The starting design was a 126-residue nanobody that had no confidently predicted pose on its target, the phosphocarrier protein HPr from Eubacteriales. All structures and outcomes here came from computer prediction, and none was measured at the bench.

Target sequence: MKEFTYQIREQNGIHARPAAQLVKEAQKFSSDLTVEKDGRSANLKKLFALMALNVRCGDKVVLSVSGPDEQNAMQSLKTFFQEYL

Starting nanobody: QVQLVESGGGLVQAGGSLRLSCAASGRTFSRLDFGWFRQAPGKEREIVGAIDWSGSDIYYADSVRGRVTISRDYAQNTVYLQMNSLKPEDTAVYYCAARFVYSSGSNLPVDKLLYWGQGTQVTVSS

The two are predicted to dock like this:
Amino acid sequence: MKEFTYQIREQNGIHARPAAQLVKEAQKFSSDLTVEKDGRSANLKKLFALMALNVRCGDKVVLSVSGPDEQNAMQSLKTFFQEYL
Amino acid sequence: QVQLVESGGGLVQAGGSLRLSCAASGRTFSRLDFGWFRQAPGKEREIVGAIDWSGSDIYYADSVRGRVTISRDYAQNTVYLQMNSLKPEDTAVYYCAARFVYSSGSNLPVDKLLYWGQGTQVTVSS
Repeated sequence: MKEFTYQIREQNGIHARPAAQLVKEAQKFSSDLTVEKDGRSANLKKLFALMALNVRCGDKVVLSVSGPDEQNAMQSLKTFFQEYL
Repeated sequence: QVQLVESGGGLVQAGGSLRLSCAASGRTFSRLDFGWFRQAPGKEREIVGAIDWSGSDIYYADSVRGRVTISRDYAQNTVYLQMNSLKPEDTAVYYCAARFVYSSGSNLPVDKLLYWGQGTQVTVSS
């Protein structure tokens, strides 16, 4: 299991477009991938759940990855968040 | 293919309640994740809440938390949005959306598996 804390810089947060792209990235991996904000979490493979979390610019989120490919999945998520969010 | 038809909208006084229905047809209902969305005049469409294919994972937007409940009925192939304590700012066209759940490793683009209904108007007066 690996965790990564990140503060969102994207002005519109995780809105529909980056949410869909993030879910597509997450679906490449067999591991369980979650994002947590303020004690609420969403499965990163579930588009509507991710959108309902309503992650906004300035929010701190915790990414959690657990599974057989967790190292590669966490690296991919870190890159995605740092580059696009 | 999935077809979605919303119903149950209408005019209601502030503080009142409405239950919206989203009837689904086409593909197996039990393989669909559902979301409720709304769009007020001049605003972008926003999520209200979601319920997964199993019915066990339910999510609500902060703007409606505590005032709405999402449920699904596998016998009627229908998803519901119960809205209570309605406010004028809840006035919008309400849409249901469905996404087919695939196993890990699917090559299909996520956004191309998203189906929308035509919407139902909710108007909250006073």

Numbering runs sequentially along each chain rather than following an antibody scheme. Residues belong to the nanobody unless marked as HPr's.

## Mutant 1: R99F

Arg99 in CDR3 had no reliable contacts to begin with. With R99F, the design came out far ahead in the prediction and became the best so far. Phe99 packed against HPr Val23, Leu47 and Phe48, a hydrophobic patch that probably suited an aromatic ring much better than a charged side chain.

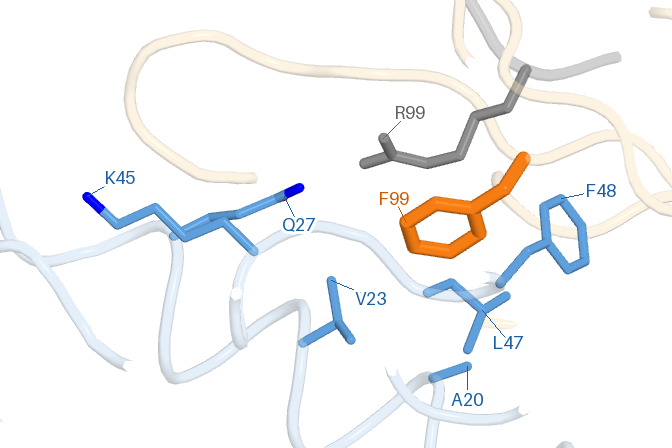
R99F near HPr Val23, Leu47 and Phe48, with the old side chain gray, the new one orange and target residues blue. Here and below, any dashes link polar atoms that lie close in one sampled model; the text counts only contacts that most of the models share.

## Mutant 2: F99H, D111L

F99H replaced that ring, while D111L removed a CDR3 salt bridge to HPr Arg17. The pair came out behind. His99 kept HPr Leu47 and Phe48 but lost Val23, and Leu111 lay against HPr Ala20. Either the more polar ring or the missing charge pair could have been responsible.

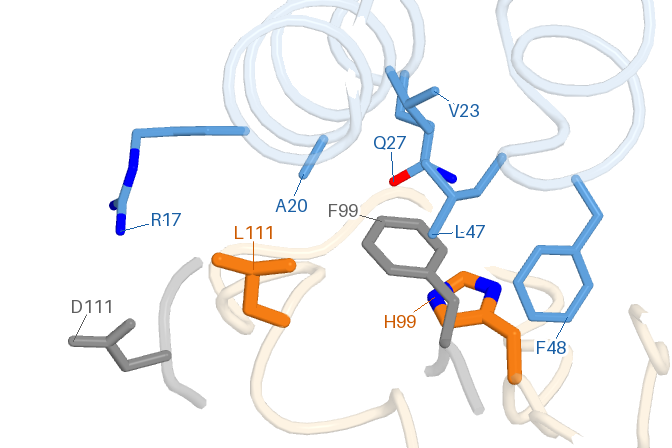
F99H and D111L with HPr Arg17, Ala20, Val23, Leu47 and Phe48.

## Mutant 3: S104P, L108E

In CDR3, Ser104 grazed HPr Gln27 and Lys28, and Leu108 made a backbone hydrogen bond to HPr Lys24. S104P with L108E came out about level and was not kept. Pro104 had no stable contact, while Glu108 preserved the bond, as a backbone interaction would allow.

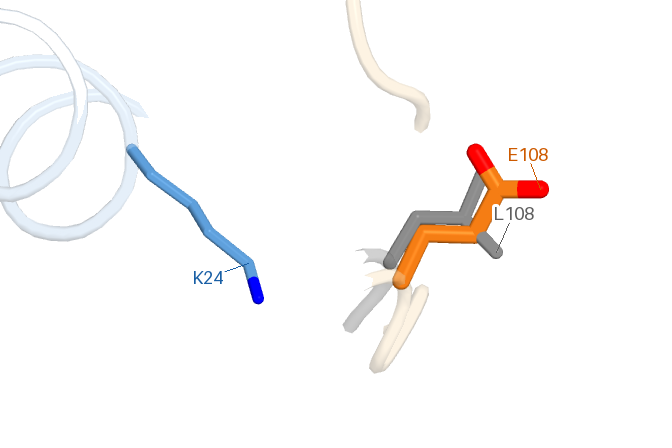
L108E beside HPr Lys24.

## Mutant 4: D33E, Y59R

Asp33 in CDR1 rested on HPr Phe48, and Tyr59 in CDR2 on HPr Ala52. Together, D33E and Y59R came out ahead, and both were carried forward.

Glu33 packed along HPr Lys46, Leu47 and Phe48 and hydrogen-bonded to the backbone of the last two, probably thanks to its extra methylene. Arg59 bonded to HPr Ser41's backbone and lay across HPr Ala49 and Ala52. Asp52 and Trp53 also gained packing on HPr Lys46. Neither substitution could be credited alone.

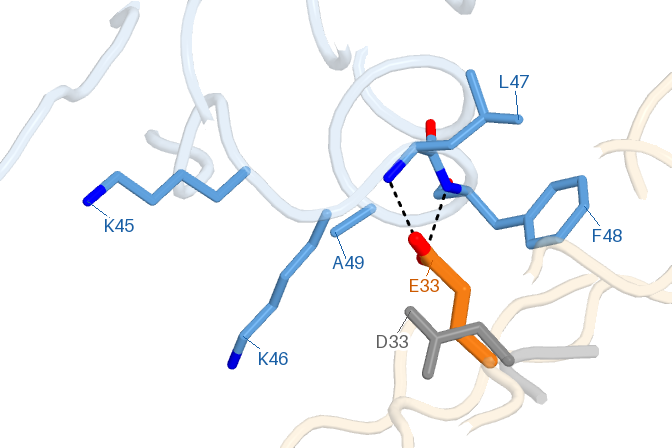
D33E alongside HPr Lys45 through Ala49.

## Mutant 5: F34Y, G105K, S106G, V110H

Phe34 in CDR1 skimmed HPr Phe48. In CDR3, Gly105 shared a backbone hydrogen bond with HPr Gln27, Ser106 brushed HPr Lys24, and Val110 packed on HPr Ala20 and Gln21. Substituting all four put the design behind in the prediction. Lys105 lost the bond, and Gly106 and His110 made no lasting contact, suggesting that CDR3 had loosened from the helix.

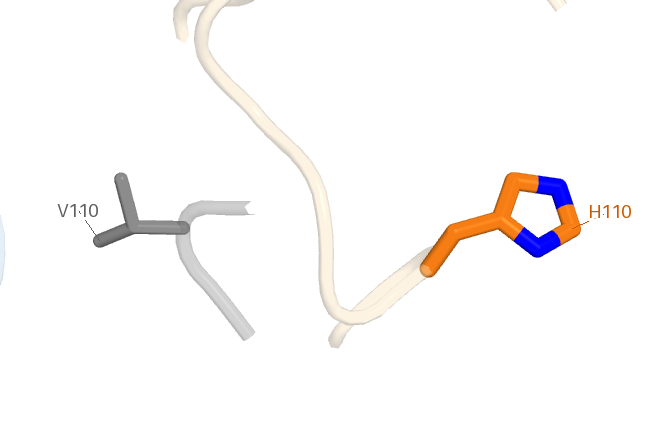
V110H, with the old binder laid onto the new pose and no target residue close enough to draw.

## Mutant 6: E33K

E33K reversed the charge of the glutamate that bonded to the backbone of HPr Leu47 and Phe48. This mutant came out far behind, with no dependable pose. Lysine cannot accept hydrogen bonds from backbone amides, and nearby HPr Lys45 and Lys46 probably repelled it.

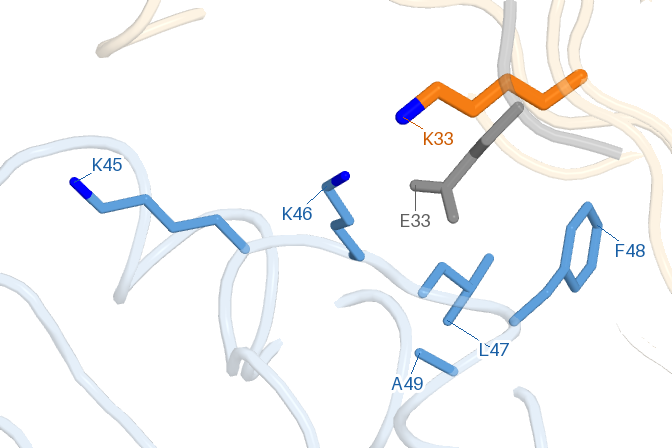
E33K with HPr Lys45 through Ala49.

## Mutant 7: F99L, Y102S, S106G, L114V

These CDR3 substitutions replaced Phe99 on the hydrophobic patch, Leu114 on HPr Phe48, and Tyr102 and Ser106, which grazed HPr Gln27 and Lys24 respectively. The prediction placed the mutant behind. Leu99 missed HPr Val23 and Val114 made only glancing contact, so the smaller side chains may have underfilled the interface.

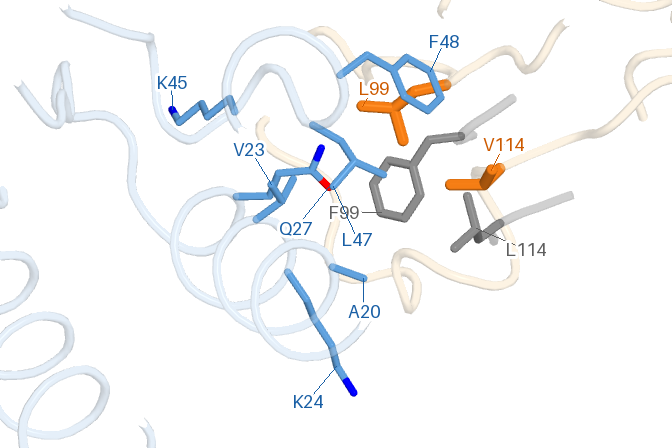
F99L and L114V around HPr Val23, Leu47 and Phe48.

## Mutant 8: E33D, D52A, R59K, P109K

This set changed the backbone-bonding Glu33 and Arg59, CDR2's Asp52, which salt-bridged to HPr Lys46, and CDR3's Pro109, which brushed HPr Lys24. It came out far behind. Asp33 retained only HPr Phe48, and the other three had no stable contacts. Losing several polar anchors at once was the likely cause.

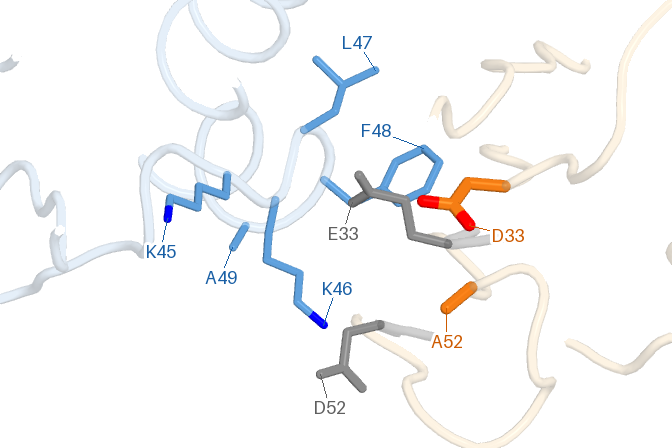
E33D and D52A near HPr Lys46, Leu47 and Phe48.

## Mutant 9: F34H, R59K, A98I, L114M

Phe34 and CDR3's Ala98 skimmed HPr Phe48, Leu114 packed on it, and Arg59 bonded to HPr Ser41. With all four replaced, the design came out behind. Lys59 kept the bond and Met114 added HPr Leu47, although Glu33 lost its packing there. These modest shifts did not clearly explain the result.

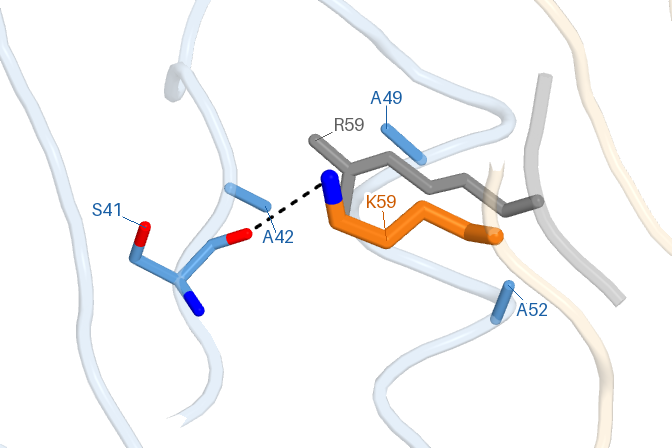
R59K with HPr Ser41, Ala42, Ala49 and Ala52.

## Mutant 10: A98F

A98F enlarged a residue at the fringe of HPr Phe48. In the prediction it finished far behind. Phe98 still hardly touched the target, while framework Asp62 lost its salt bridge to HPr Arg40 and Leu113 left HPr Lys24. The ring may have disturbed the nanobody's own packing.

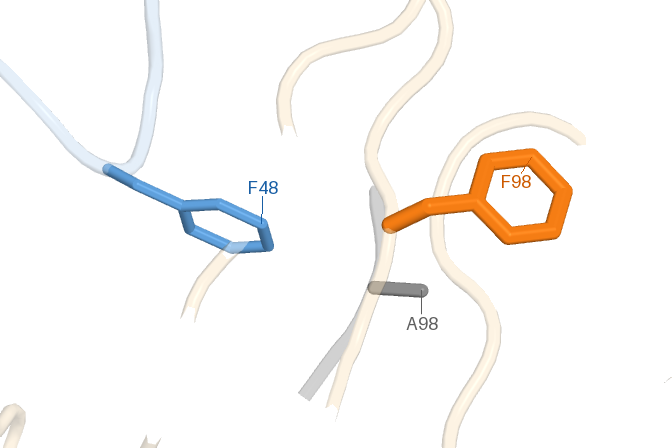
A98F near HPr Phe48.

## Mutant 11: F99V, Y102I, S104T, L108I

Phe99 covered the hydrophobic patch, Tyr102 and Ser104 grazed HPr Gln27, and Leu108 bonded to HPr Lys24. Four beta-branched replacements left the design behind. Val99 reached only HPr Phe48 and Ile108 lost its bond, which apparently outweighed new packing by Ile102 on HPr Gln27 and Thr104 on HPr Phe29 and Ser30.

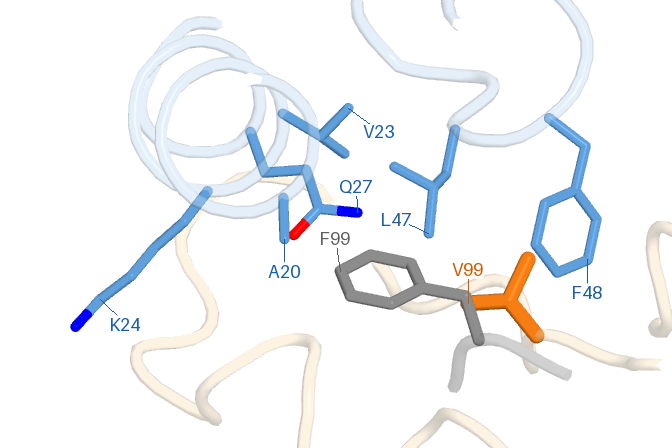
F99V with HPr Val23, Leu47 and Phe48.

## Mutant 12: D57R, L114I

Asp57 in CDR2 formed a second salt bridge to HPr Lys46, and Leu114 sat on HPr Phe48. D57R plus L114I came out far behind. Arg57 bonded to HPr Ser41 instead, and Ile114 shifted to HPr Leu47. A positive charge beside the lysine was a plausible culprit, though it was not tested alone.

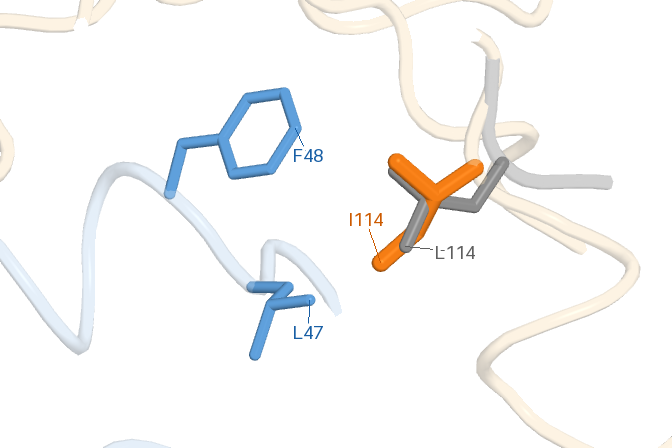
L114I near HPr Leu47 and Phe48, with the old binder laid onto the new pose.

## Mutant 13: R59Y, F99Y

R59Y restored tyrosine where arginine bonded to HPr Ser41, and F99Y added a hydroxyl to the ring on the hydrophobic patch. The prediction put this pair far behind. Tyr59 kept only HPr Ala52, whereas Tyr99 held the patch and gained backbone bonds to HPr Ala20 and Lys24. The lost Arg59 contacts or the cost of burying a hydroxyl may have dominated.

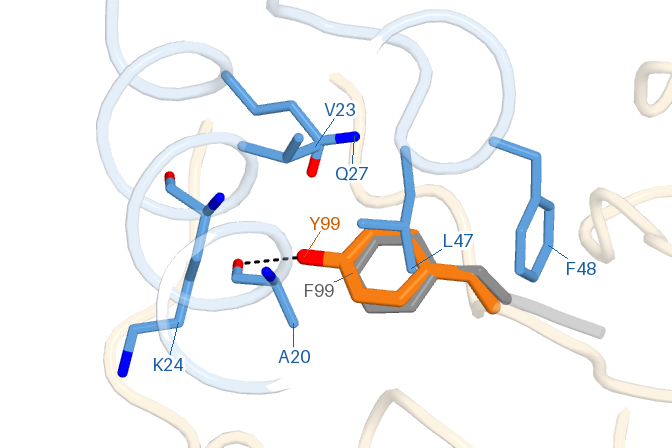
F99Y among HPr Ala20, Val23, Lys24, Leu47 and Phe48.

## Mutant 14: G35L

Gly35, at the end of CDR1, made only faint contact with HPr Phe48. G35L came out far behind. Leu35 packed on HPr Phe48 and Met51, but framework Phe37 lost HPr Phe48, and Glu33 lost packing on HPr Lys46 and Leu47. Glycine had probably left room for the target's ring.

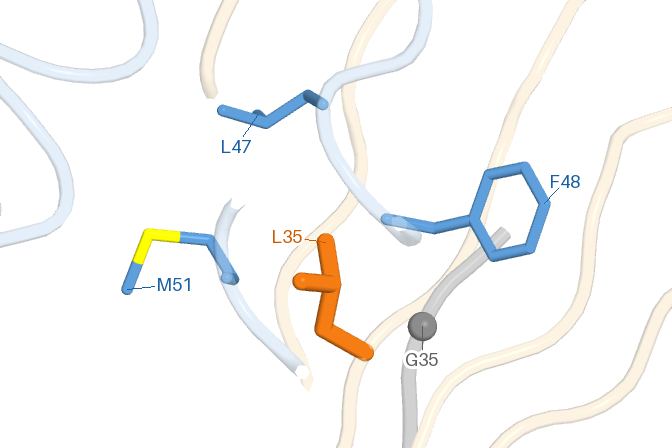
G35L with HPr Leu47, Phe48 and Met51.

## Mutant 15: D57E, R59L

D57E lengthened an acid paired with HPr Lys46, and R59L replaced the hydrogen-bond donor to HPr Ser41. This mutant landed behind. Glu57 kept its salt bridge and Leu59 still covered HPr Ala49 and Ala52, but the Ser41 bond and Asp62's bridge to HPr Arg40 vanished. Packing alone seemed insufficient at this edge.

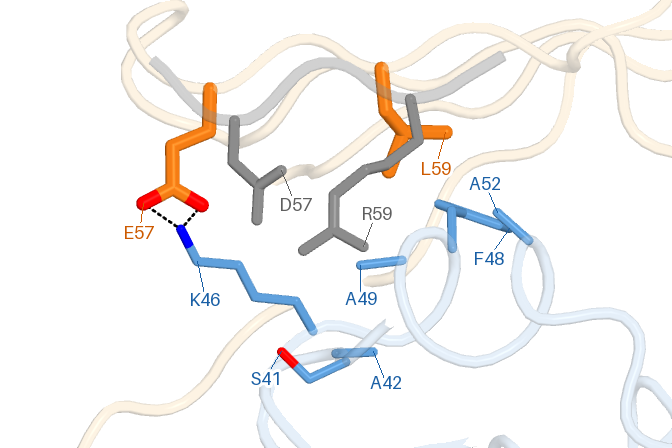
R59L and D57E near HPr Ser41, Lys46, Ala49 and Ala52.

## Mutant 16: A98Y, G105Y, P109Y, V110H

Ala98 and Pro109 were marginal contacts, Gly105 bonded to HPr Gln27, and Val110 lay on HPr Ala20 and Gln21. With aromatic side chains at all four, the design came out behind. Tyr98 only grazed HPr Phe48 and the rest had no stable contact, perhaps because their bulk reshaped CDR3.

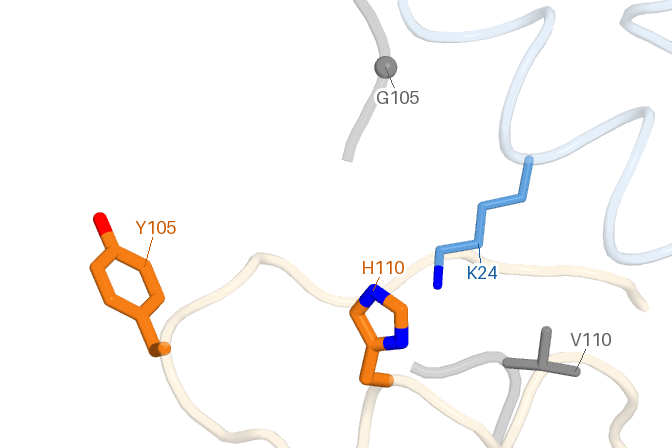
V110H and G105Y with HPr Lys24, the old binder laid onto the new pose.

## Mutant 17: E33D, W53V

Glu33 and CDR2's Trp53 both packed on HPr Lys46. Shrinking them through E33D and W53V put the design behind. Asp33 traded its backbone bonds for a salt bridge to that lysine, Val53 hardly reached it, and Asp52 and Asp57 lost their bridges. One new charge pair apparently could not replace the network.

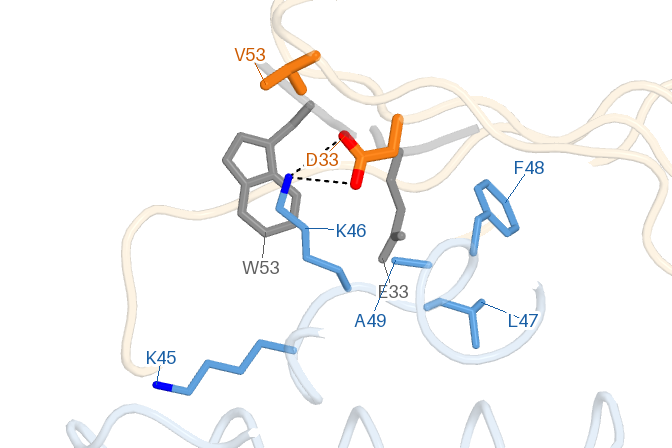
E33D and W53V around HPr Lys46, Leu47 and Phe48.

## Mutant 18: D52A, S104L, P109R, V110S

Asp52 paired with HPr Lys46, Val110 packed on HPr Ala20 and Gln21, and Ser104 and Pro109 touched the target lightly. The mutant came out far behind in the prediction. Ala52 lost the salt bridge, Trp53 left HPr Lys46, and Arg109 and Ser110 made no lasting contact. Two parts of the interface probably weakened together.

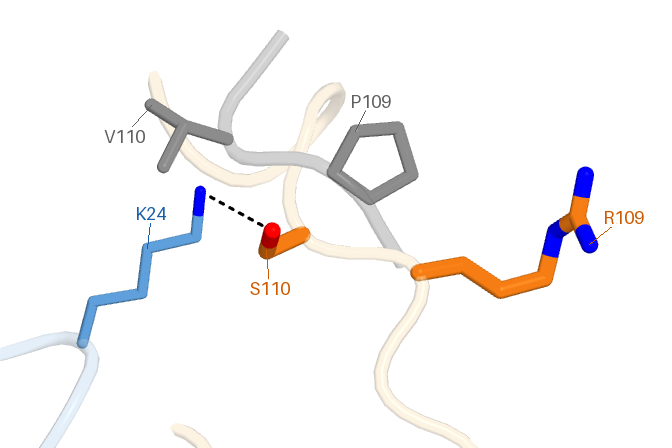
V110S and P109R near HPr Lys24, with the old binder laid onto the new pose.

## Mutant 19: V101N, Y102L, S103G, L108E

In CDR3, Val101, Tyr102 and Ser103 all brushed HPr Gln27, while Leu108 bonded to HPr Lys24. This combination came out ahead and became the best design so far. Asn101 hydrogen-bonded to HPr Gln27 and to HPr Lys45's backbone, and Glu108 kept the existing bond. Leu102 and Gly103 made little or no contact. Asparagine's amide, linking two parts of the target, was the likeliest contributor, though no mutant isolated it.

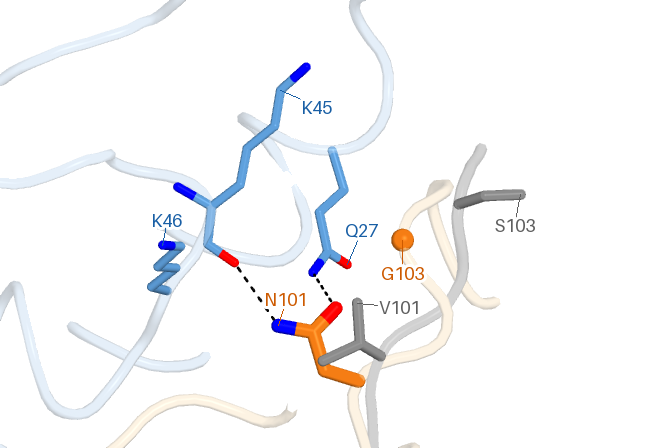
V101N and S103G with HPr Gln27, Lys45 and Lys46.

## The resulting design

The best design overall carried D33E, Y59R, R99F, V101N, Y102L, S103G and L108E. It came out far ahead of the start, with a confidently predicted interface.

Final nanobody: QVQLVESGGGLVQAGGSLRLSCAASGRTFSRLEFGWFRQAPGKEREIVGAIDWSGSDIRYADSVRGRVTISRDYAQNTVYLQMNSLKPEDTAVYYCAAFFNLGSGSNEPVDKLLYWGQGTQVTVSS

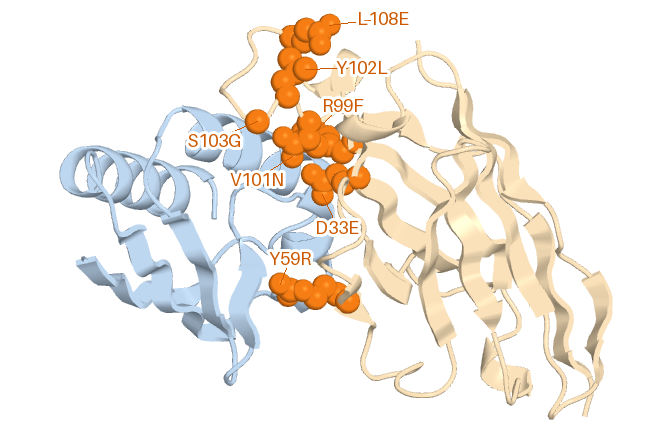
The final complex, with HPr pale blue, the nanobody pale orange and substituted side chains as orange spheres.

The predictions favored a hydrophobic center, with Phe99 on HPr Val23, Leu47 and Phe48, and Phe37 and Leu114 also against that target phenylalanine. Around HPr Lys46 they favored acids and a broad ring: Glu33, long enough to reach the target backbone, plus Asp52, Asp57 and Trp53. At the rim, the preferred design used Arg59 and Asn101 as hydrogen-bond donors, Val110 for compact packing, and Asp62 and Asp111 opposite HPr Arg40 and Arg17.

They disfavored a positive charge at nanobody position 33 and bulk at 35 or 98. Less certainly, since the substitutions came in combinations, they argued against removing the acids at 52 and 57, replacing Gly105 or Val110, or putting anything smaller or more polar than phenylalanine at 99.